# Side-chain variation in a nanobody against a bacterial YCII-related domain-containing protein

A binder to this site on a bacterial YCII-related domain-containing protein faced two kinds of chemistry. A helical surface mixed nonpolar side chains with charged ones, while the adjoining loop exposed backbone groups that need hydrogen-bond partners once water is displaced. Every structure and outcome described here was computed rather than measured.

Target sequence: MANYVLIYNDGKLPKTDAENEVIMAAWVKWFGDIGAALIDAGNPFGKSTAVATDGTVQAGAPSGLTGYTILSADSLDAATAWAKNCPHLSSGGIVEVYETLQVM

Starting nanobody: EVQLVESGGGLVQPGGSLTLSCAASGFIDGIVRLAWYRQAPGKKRELVAGIIFGRIKYYADSVKGRFTISRDNAKNSVYLQMNSLRAEDTAVYYCAALRKNRDGSSFFKFYWGQGTLVTVSS

Structure prediction before any mutation:
Amino acid sequence: MANYVLIYNDGKLPKTDAENEVIMAAWVKWFGDIGAALIDAGNPFGKSTAVATDGTVQAGAPSGLTGYTILSADSLDAATAWAKNCPHLSSGGIVEVYETLQVM
Amino acid sequence: EVQLVESGGGLVQPGGSLTLSCAASGFIDGIVRLAWYRQAPGKKRELVAGIIFGRIKYYADSVKGRFTISRDNAKNSVYLQMNSLRAEDTAVYYCAALRKNRDGSSFFKFYWGQGTLVTVSS
């Protein structure tokens, strides 16, 4: 059992209010299916910067990530199975799945 | 905060019926989903039925045709009518709310009730 970070990239905004309602219902259902395993439903990302080793600050992170979710799962495969049903994919987006490691 | 209070659990014979109730109170603006989950001993908590935006109902395959979820909009209450109960329906039943946050924390947050025990036995 570990926590997994789902990182979102790309995706299209809904074109109509009706389309938006369908997409939001899909997110609410997906979070509900995850249930108690949902650690943090997450947020969309706003403004970003990148900081280099020399302390240089660049406006806008080059990765272009758009949001996140954190869930618990028994394995990376189990976390990936959740990600396959993520509504972000239906919006044309990409979902990356990262295992977090317990460190001291 | 959202408070959820379950009631209606008890002992029932196979084939019997029970109605579970869940009342939501506190900061209930922004609740987008009310649902019932259950947890049998030694098993993971699983979704039983949910209602999204007060109107879109969803059921686990194991309870379709036997259980019905409903909502009283005036009381912010959700009910689970359980018919044709089986021994495998024995579990602690939890009410849960998924709420949209407006305070800069996570976009959605789960709130859980304390549970009500349903025992189905001869």

Residues were numbered sequentially along each chain, without an antibody scheme. Initially, the binder's CDR1 and CDR2 loops lay against the helix, CDR3 spanned the helix and the target loop from Asp40 to Asn43, and framework residues added further contacts. Each step was built on and compared with the best design so far, termed the reference.

## Step 1: p.Leu98Thr + p.Ser106Tyr

The pair p.Leu98Thr + p.Ser106Tyr was predicted to be very harmful. In CDR3, Leu98 had rested on target Val28 and Phe31, while Ser106 had hydrogen-bonded to target Asp40 and the backbone of Ala41 and Gly42. The variant could not be placed reliably, and neither edit could be blamed separately.

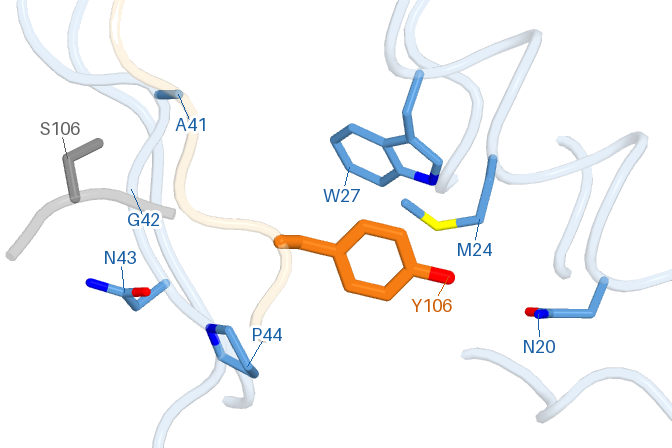
Edit p.Ser106Tyr is overlaid on the reference pose, with the old side chain gray, the new one orange and target residues, including Trp27, Ala41 and Gly42, blue. Dashes in these pictures mark polar contacts in a single prediction; the description keeps to bonds found in a majority of the models.

## Step 2: p.Phe107Trp

With p.Phe107Trp, the modelled interface improved, and the variant became the reference. The CDR3 phenylalanine had touched target Met24, with backbone hydrogen bonds to Gly42 and Asn43. Tryptophan kept these and also reached target Trp27 and Phe31. Its larger ring probably covered this nonpolar patch more fully, although binder Leu98 lost contact with Phe31.

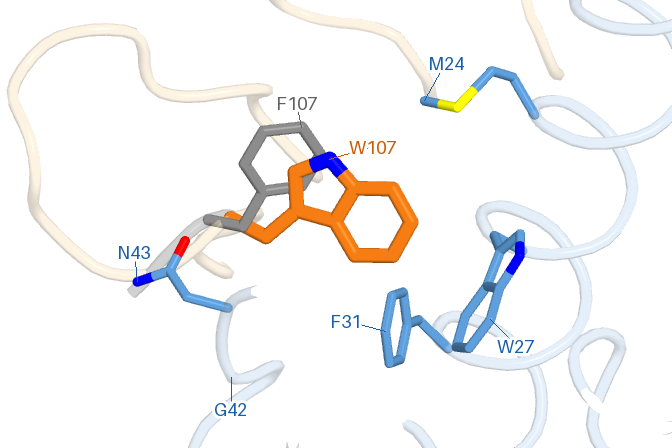
Edit p.Phe107Trp is shown with target Met24, Trp27, Phe31, Gly42 and Asn43.

## Step 3: p.Trp107Asn

The p.Trp107Asn variant greatly underperformed in silico. Asparagine only grazed target Asp40, giving up tryptophan's packing and backbone bonds, which suggested that a small polar group could not seat the loop. Elsewhere, binder Arg33 gained a salt bridge to target Asp33, but binder Lys44 lost its bridge to Asp74.

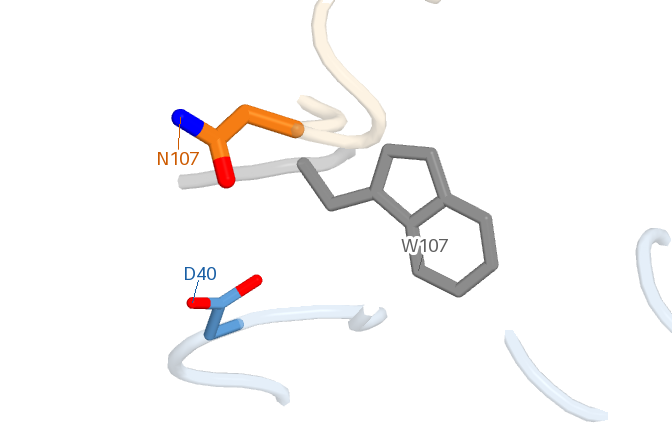
Edit p.Trp107Asn appears beside target Asp40, with the old binder overlaid on the new pose.

## Step 4: p.Ser105Lys + p.Phe108Met

Together, p.Ser105Lys + p.Phe108Met were expected to enhance affinity, and both CDR3 edits were carried forward. Lys105 preserved serine's backbone hydrogen bond to target Asn43. Met108 retained phenylalanine's contacts with target Val28 and Phe31 but not Ala41. Flexible methionine may have fitted more easily, but no new contact explained the gain, and neither edit was tested alone.

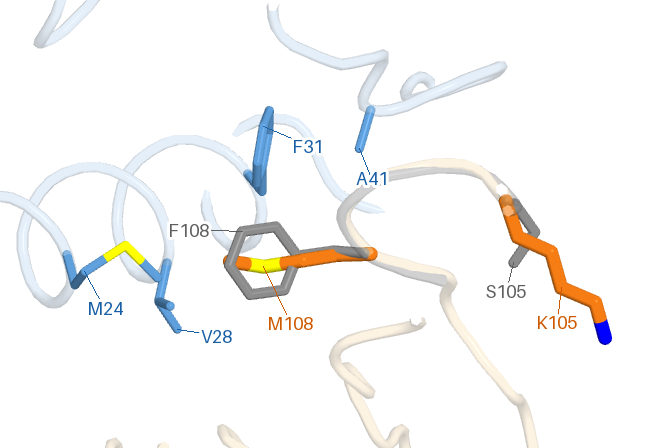
Edits p.Ser105Lys + p.Phe108Met are shown with target Met24, Val28, Phe31 and Ala41.

## Step 5: p.Trp107Ile

The modelled interface deteriorated sharply with p.Trp107Ile. Isoleucine maintained the backbone bonds but lay against target Ala41 and Gly42 instead of Met24, Trp27 and Phe31. Nonpolar character was apparently insufficient without the reach of an aromatic ring.

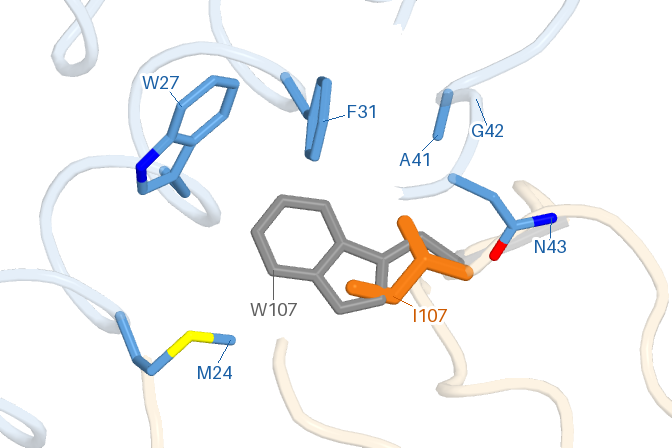
Target Met24, Trp27, Phe31, Ala41 and Gly42 are drawn around p.Trp107Ile.

## Step 6: p.Lys100Phe + p.Trp107Leu

Combining p.Lys100Phe + p.Trp107Leu was expected to reduce affinity greatly. CDR3 position 100 only brushed target Met24 with either side chain. Leu107 kept the backbone bonds to target Gly42 and Asn43 but lost tryptophan's helix contacts. By analogy with isoleucine, that loss was the likelier cause, although the edits were not separated.

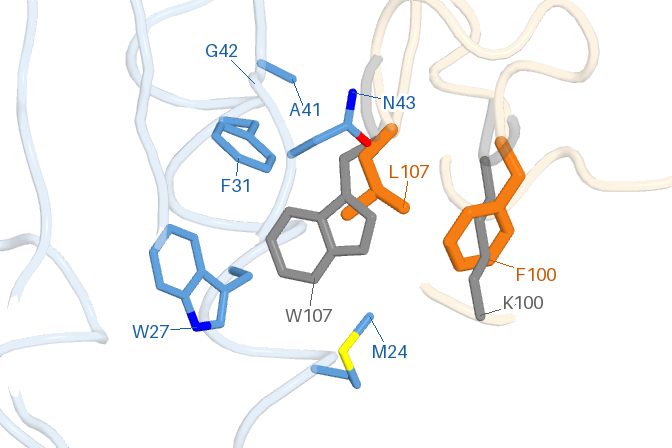
Edits p.Lys100Phe + p.Trp107Leu appear with target Met24, Trp27, Phe31, Gly42 and Asn43.

## Step 7: p.Phe53Trp + p.Ile56Leu

The CDR2 variant p.Phe53Trp + p.Ile56Leu underperformed in silico by a wide margin. Trp53 still met target Met24 and Ala25 but lacked phenylalanine's contact with Val28, while position 56 remained marginal to Ala25. The bulkier ring may have fitted poorly, although this modest change did not clearly explain so large a decline.

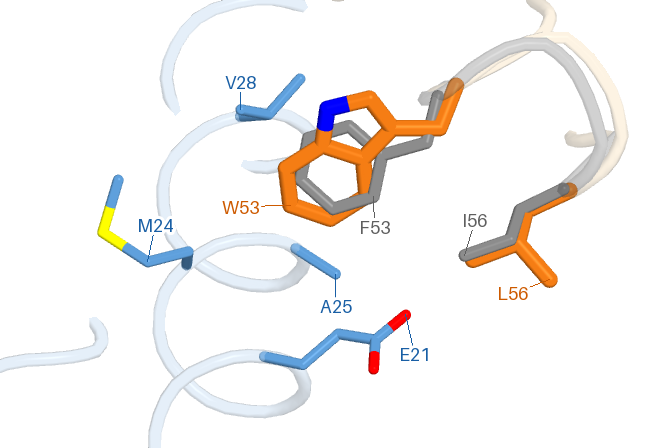
Edits p.Phe53Trp + p.Ile56Leu are shown with target Glu21, Met24, Ala25 and Val28.

## Step 8: p.Trp107Glu + p.Phe110Tyr

The combination p.Trp107Glu + p.Phe110Tyr was predicted to be severely harmful, and no dependable pose emerged. In the reference, Trp107 had covered the helix, and CDR3 Phe110 had contacted target Phe31, Gly35 and Leu38. A charge facing nonpolar surface was plausibly costly, but the effect of tyrosine's hydroxyl remained unknown.

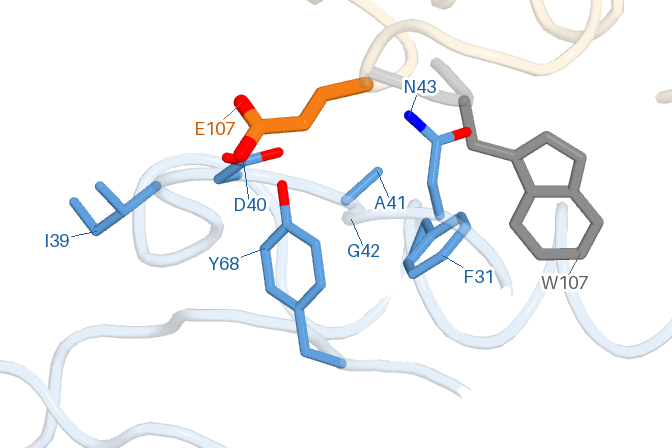
Edit p.Trp107Glu is overlaid on the reference pose near target Phe31, Asp40, Gly42 and Asn43.

## Step 9: p.Ser106Phe

Edit p.Ser106Phe was expected to reduce affinity substantially. Phenylalanine exchanged serine's hydrogen bonds for packing against target Trp27 and Pro44. Binder Trp107 shifted from target Met24 and Trp27 toward Asn43, and binder Lys105 lost its backbone bond. The added ring therefore seemed to disrupt its neighbours as well.

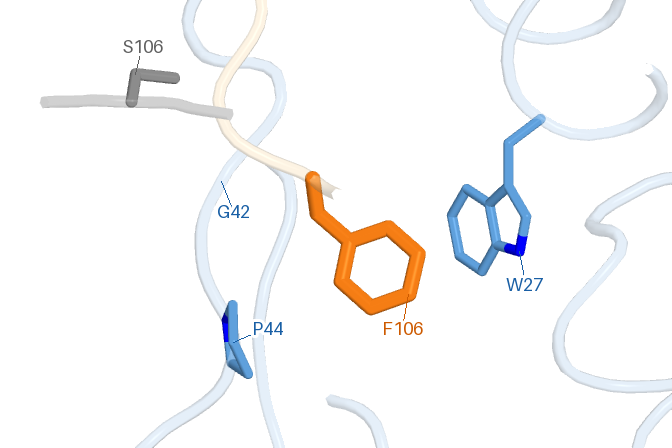
Edit p.Ser106Phe appears with target Trp27, Gly42 and Pro44, with the old binder overlaid on the new pose.

## Step 10: p.Leu98Tyr

With p.Leu98Tyr, the modelled interface deteriorated severely. Leucine had contacted target Val28 and Phe31 in this reference, whereas the variant had no trustworthy placement. Tyrosine may have been too long or too polar for that space.

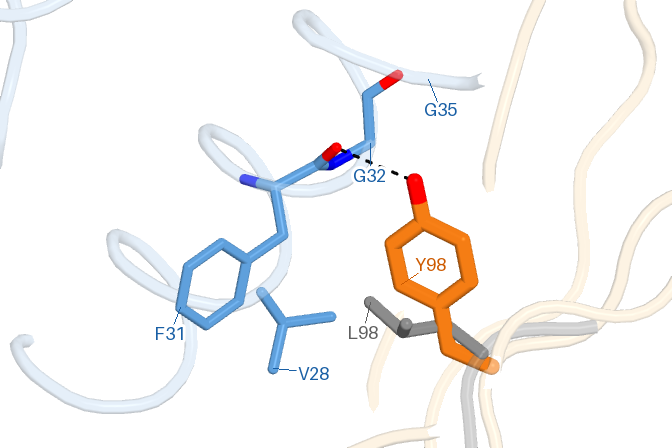
Edit p.Leu98Tyr is shown with target Val28, Phe31, Gly32 and Gly35.

## Step 11: p.Leu98Val

The p.Leu98Val variant heavily underperformed in silico. Its pose was too uncertain to show what became of leucine's contacts with target Val28 and Phe31. Valine is nonpolar but shorter and branches nearer the backbone, so the position appeared to depend on leucine's shape.

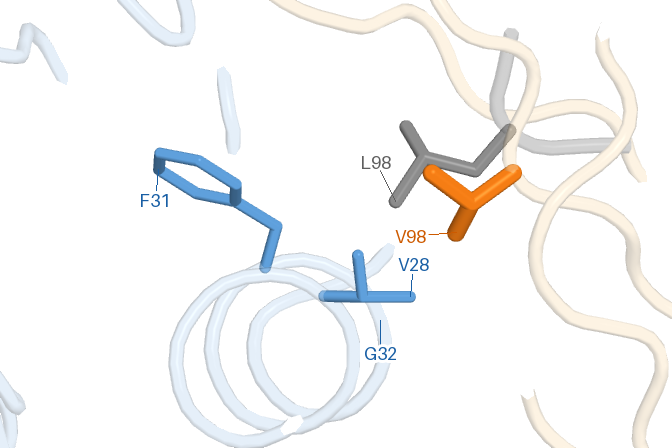
Target Val28, Phe31 and Gly32 are drawn beside p.Leu98Val.

## Step 12: p.Ser106Asn

Edit p.Ser106Asn was predicted to be very harmful. Asparagine still hydrogen-bonded to target Asp40 but lost serine's bonds to the backbone of Ala41 and Gly42. The compact hydroxyl probably matched the geometry of this loop better than a longer amide could.

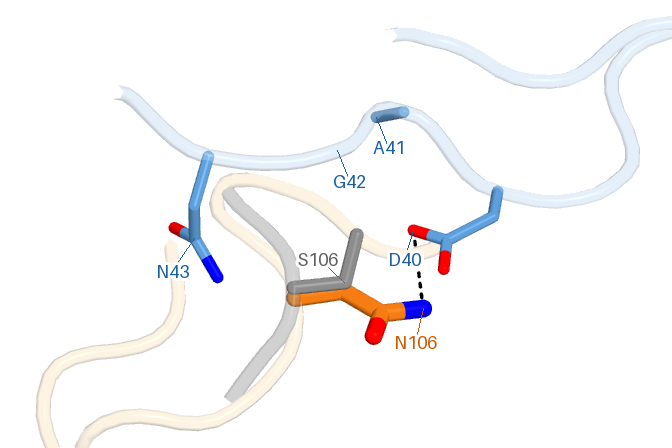
Edit p.Ser106Asn appears with target Asp40, Ala41, Gly42 and Asn43.

## Step 13: p.Arg55Asn

A large reduction in affinity was expected from p.Arg55Asn. The CDR2 arginine had formed a salt bridge with target Glu21, whereas asparagine found no stable partner. Binder Trp112 gained contact with target Gly35. These contacts alone could not establish whether the penalty came from losing the bridge or from introducing asparagine.

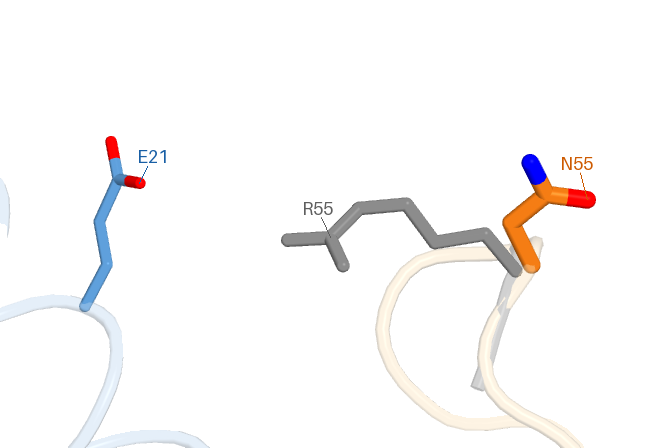
Edit p.Arg55Asn is shown beside target Glu21.

## Step 14: p.Arg33Leu

The p.Arg33Leu variant outperformed the reference in silico and replaced it. The CDR1 arginine had lain against target Val28 and Gly32, which leucine only skimmed. Binder Ile52 and Trp112 gained contacts with target Ala25 and Gly35, respectively, while binder Leu98 lost Val28. Removing a bulky charged group may have let the surrounding surface settle.

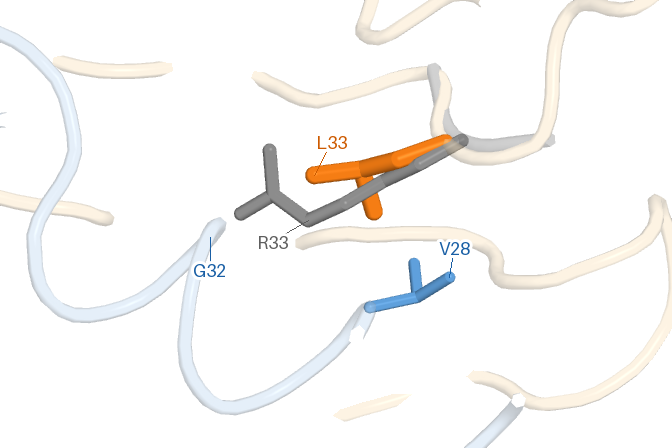
Target Val28 and Gly32 are drawn with p.Arg33Leu.

## Step 15: p.Ile56Val + p.Ser106His

The modelled interface deteriorated with p.Ile56Val + p.Ser106His. Val56 lost isoleucine's faint contact with target Ala25, and His106 replaced serine's hydrogen bonds with glancing contacts to target Asp40, Gly42 and Asn43. Earlier single edits pointed to position 106 as the likelier cause.

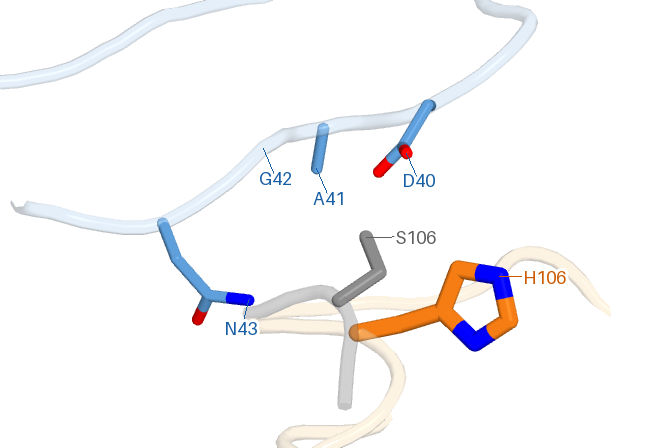
Edit p.Ser106His is shown with target Asp40, Ala41, Gly42 and Asn43.

## Step 16: p.Arg55Gln

Edit p.Arg55Gln was predicted to be harmless but offered no clear gain, so arginine stayed. Like asparagine, glutamine lost the salt bridge to target Glu21 and made no lasting contact. The bridge thus seemed dispensable here. The contacts did not explain why the two amides differed, and they had been tested on different references.

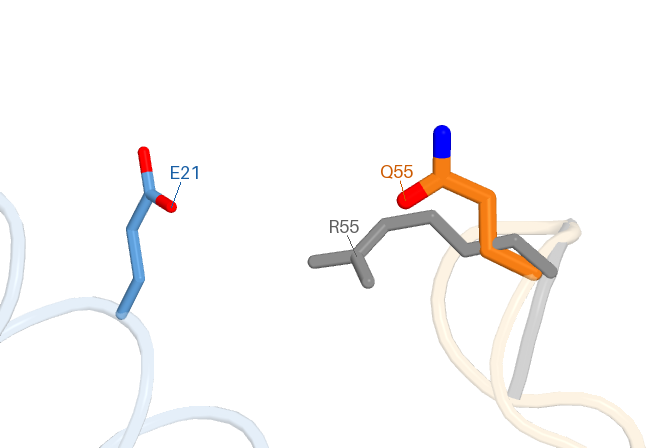
Edit p.Arg55Gln appears beside target Glu21.

## Step 17: p.Leu98Asp + p.Ser106Ala

The p.Leu98Asp + p.Ser106Ala variant greatly underperformed in silico and yielded no reliable pose. Aspartate put a charge where leucine had met target Phe31, and alanine removed the hydroxyl that had bonded to target Asp40, Ala41 and Gly42. Either edit, or both, could have been responsible.

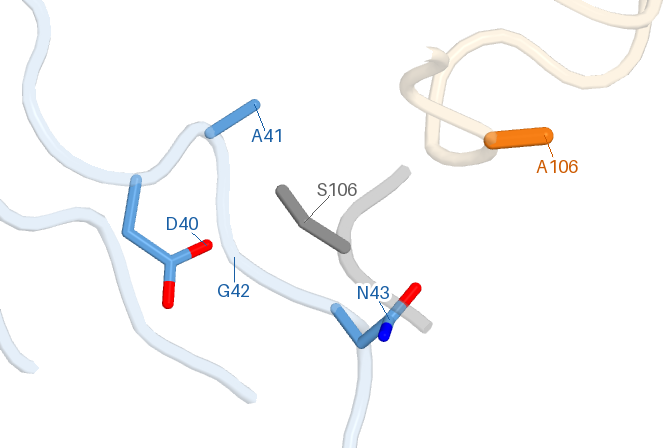
Edit p.Ser106Ala is overlaid on the reference pose near target Asp40, Ala41, Gly42 and Asn43.

## The design carrying p.Arg33Leu + p.Ser105Lys + p.Phe107Trp + p.Phe108Met

The best design was the reference established in step 14. It far outperformed the starting nanobody in silico, and its interface was predicted with confidence.

Final sequence: EVQLVESGGGLVQPGGSLTLSCAASGFIDGIVLLAWYRQAPGKKRELVAGIIFGRIKYYADSVKGRFTISRDNAKNSVYLQMNSLRAEDTAVYYCAALRKNRDGKSWMKFYWGQGTLVTVSS

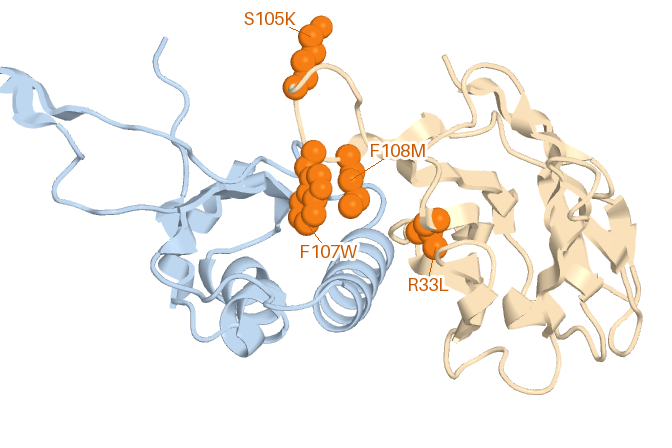
The whole complex is shown with the target pale blue, the binder pale orange and side chains differing from the start as orange spheres.

## What the predictions favored

Against the target helix, the predictions favored closely fitted nonpolar side chains: a large aromatic at binder position 107, preferably tryptophan, and leucine at 98. Binder Met108 and Phe110 completed the cover over target Phe31, while Val32, Ile52, Phe53 and Tyr58 lined the helix. Against the target loop, the predictions favored a small hydroxyl at binder position 106, flanked by backbone hydrogen bonds from 105 and 107. Framework Tyr37, Lys44 and Trp112 also made contacts but were never varied.

Elsewhere on the binder, leucine was preferred to arginine at 33, Lys105 and Met108 were supported only as a pair, and position 55 accepted arginine or glutamine. The predictions argued against nonaromatic residues at 107, larger residues at 106, valine or tyrosine at 98, asparagine at 55, and Trp53 combined with Leu56.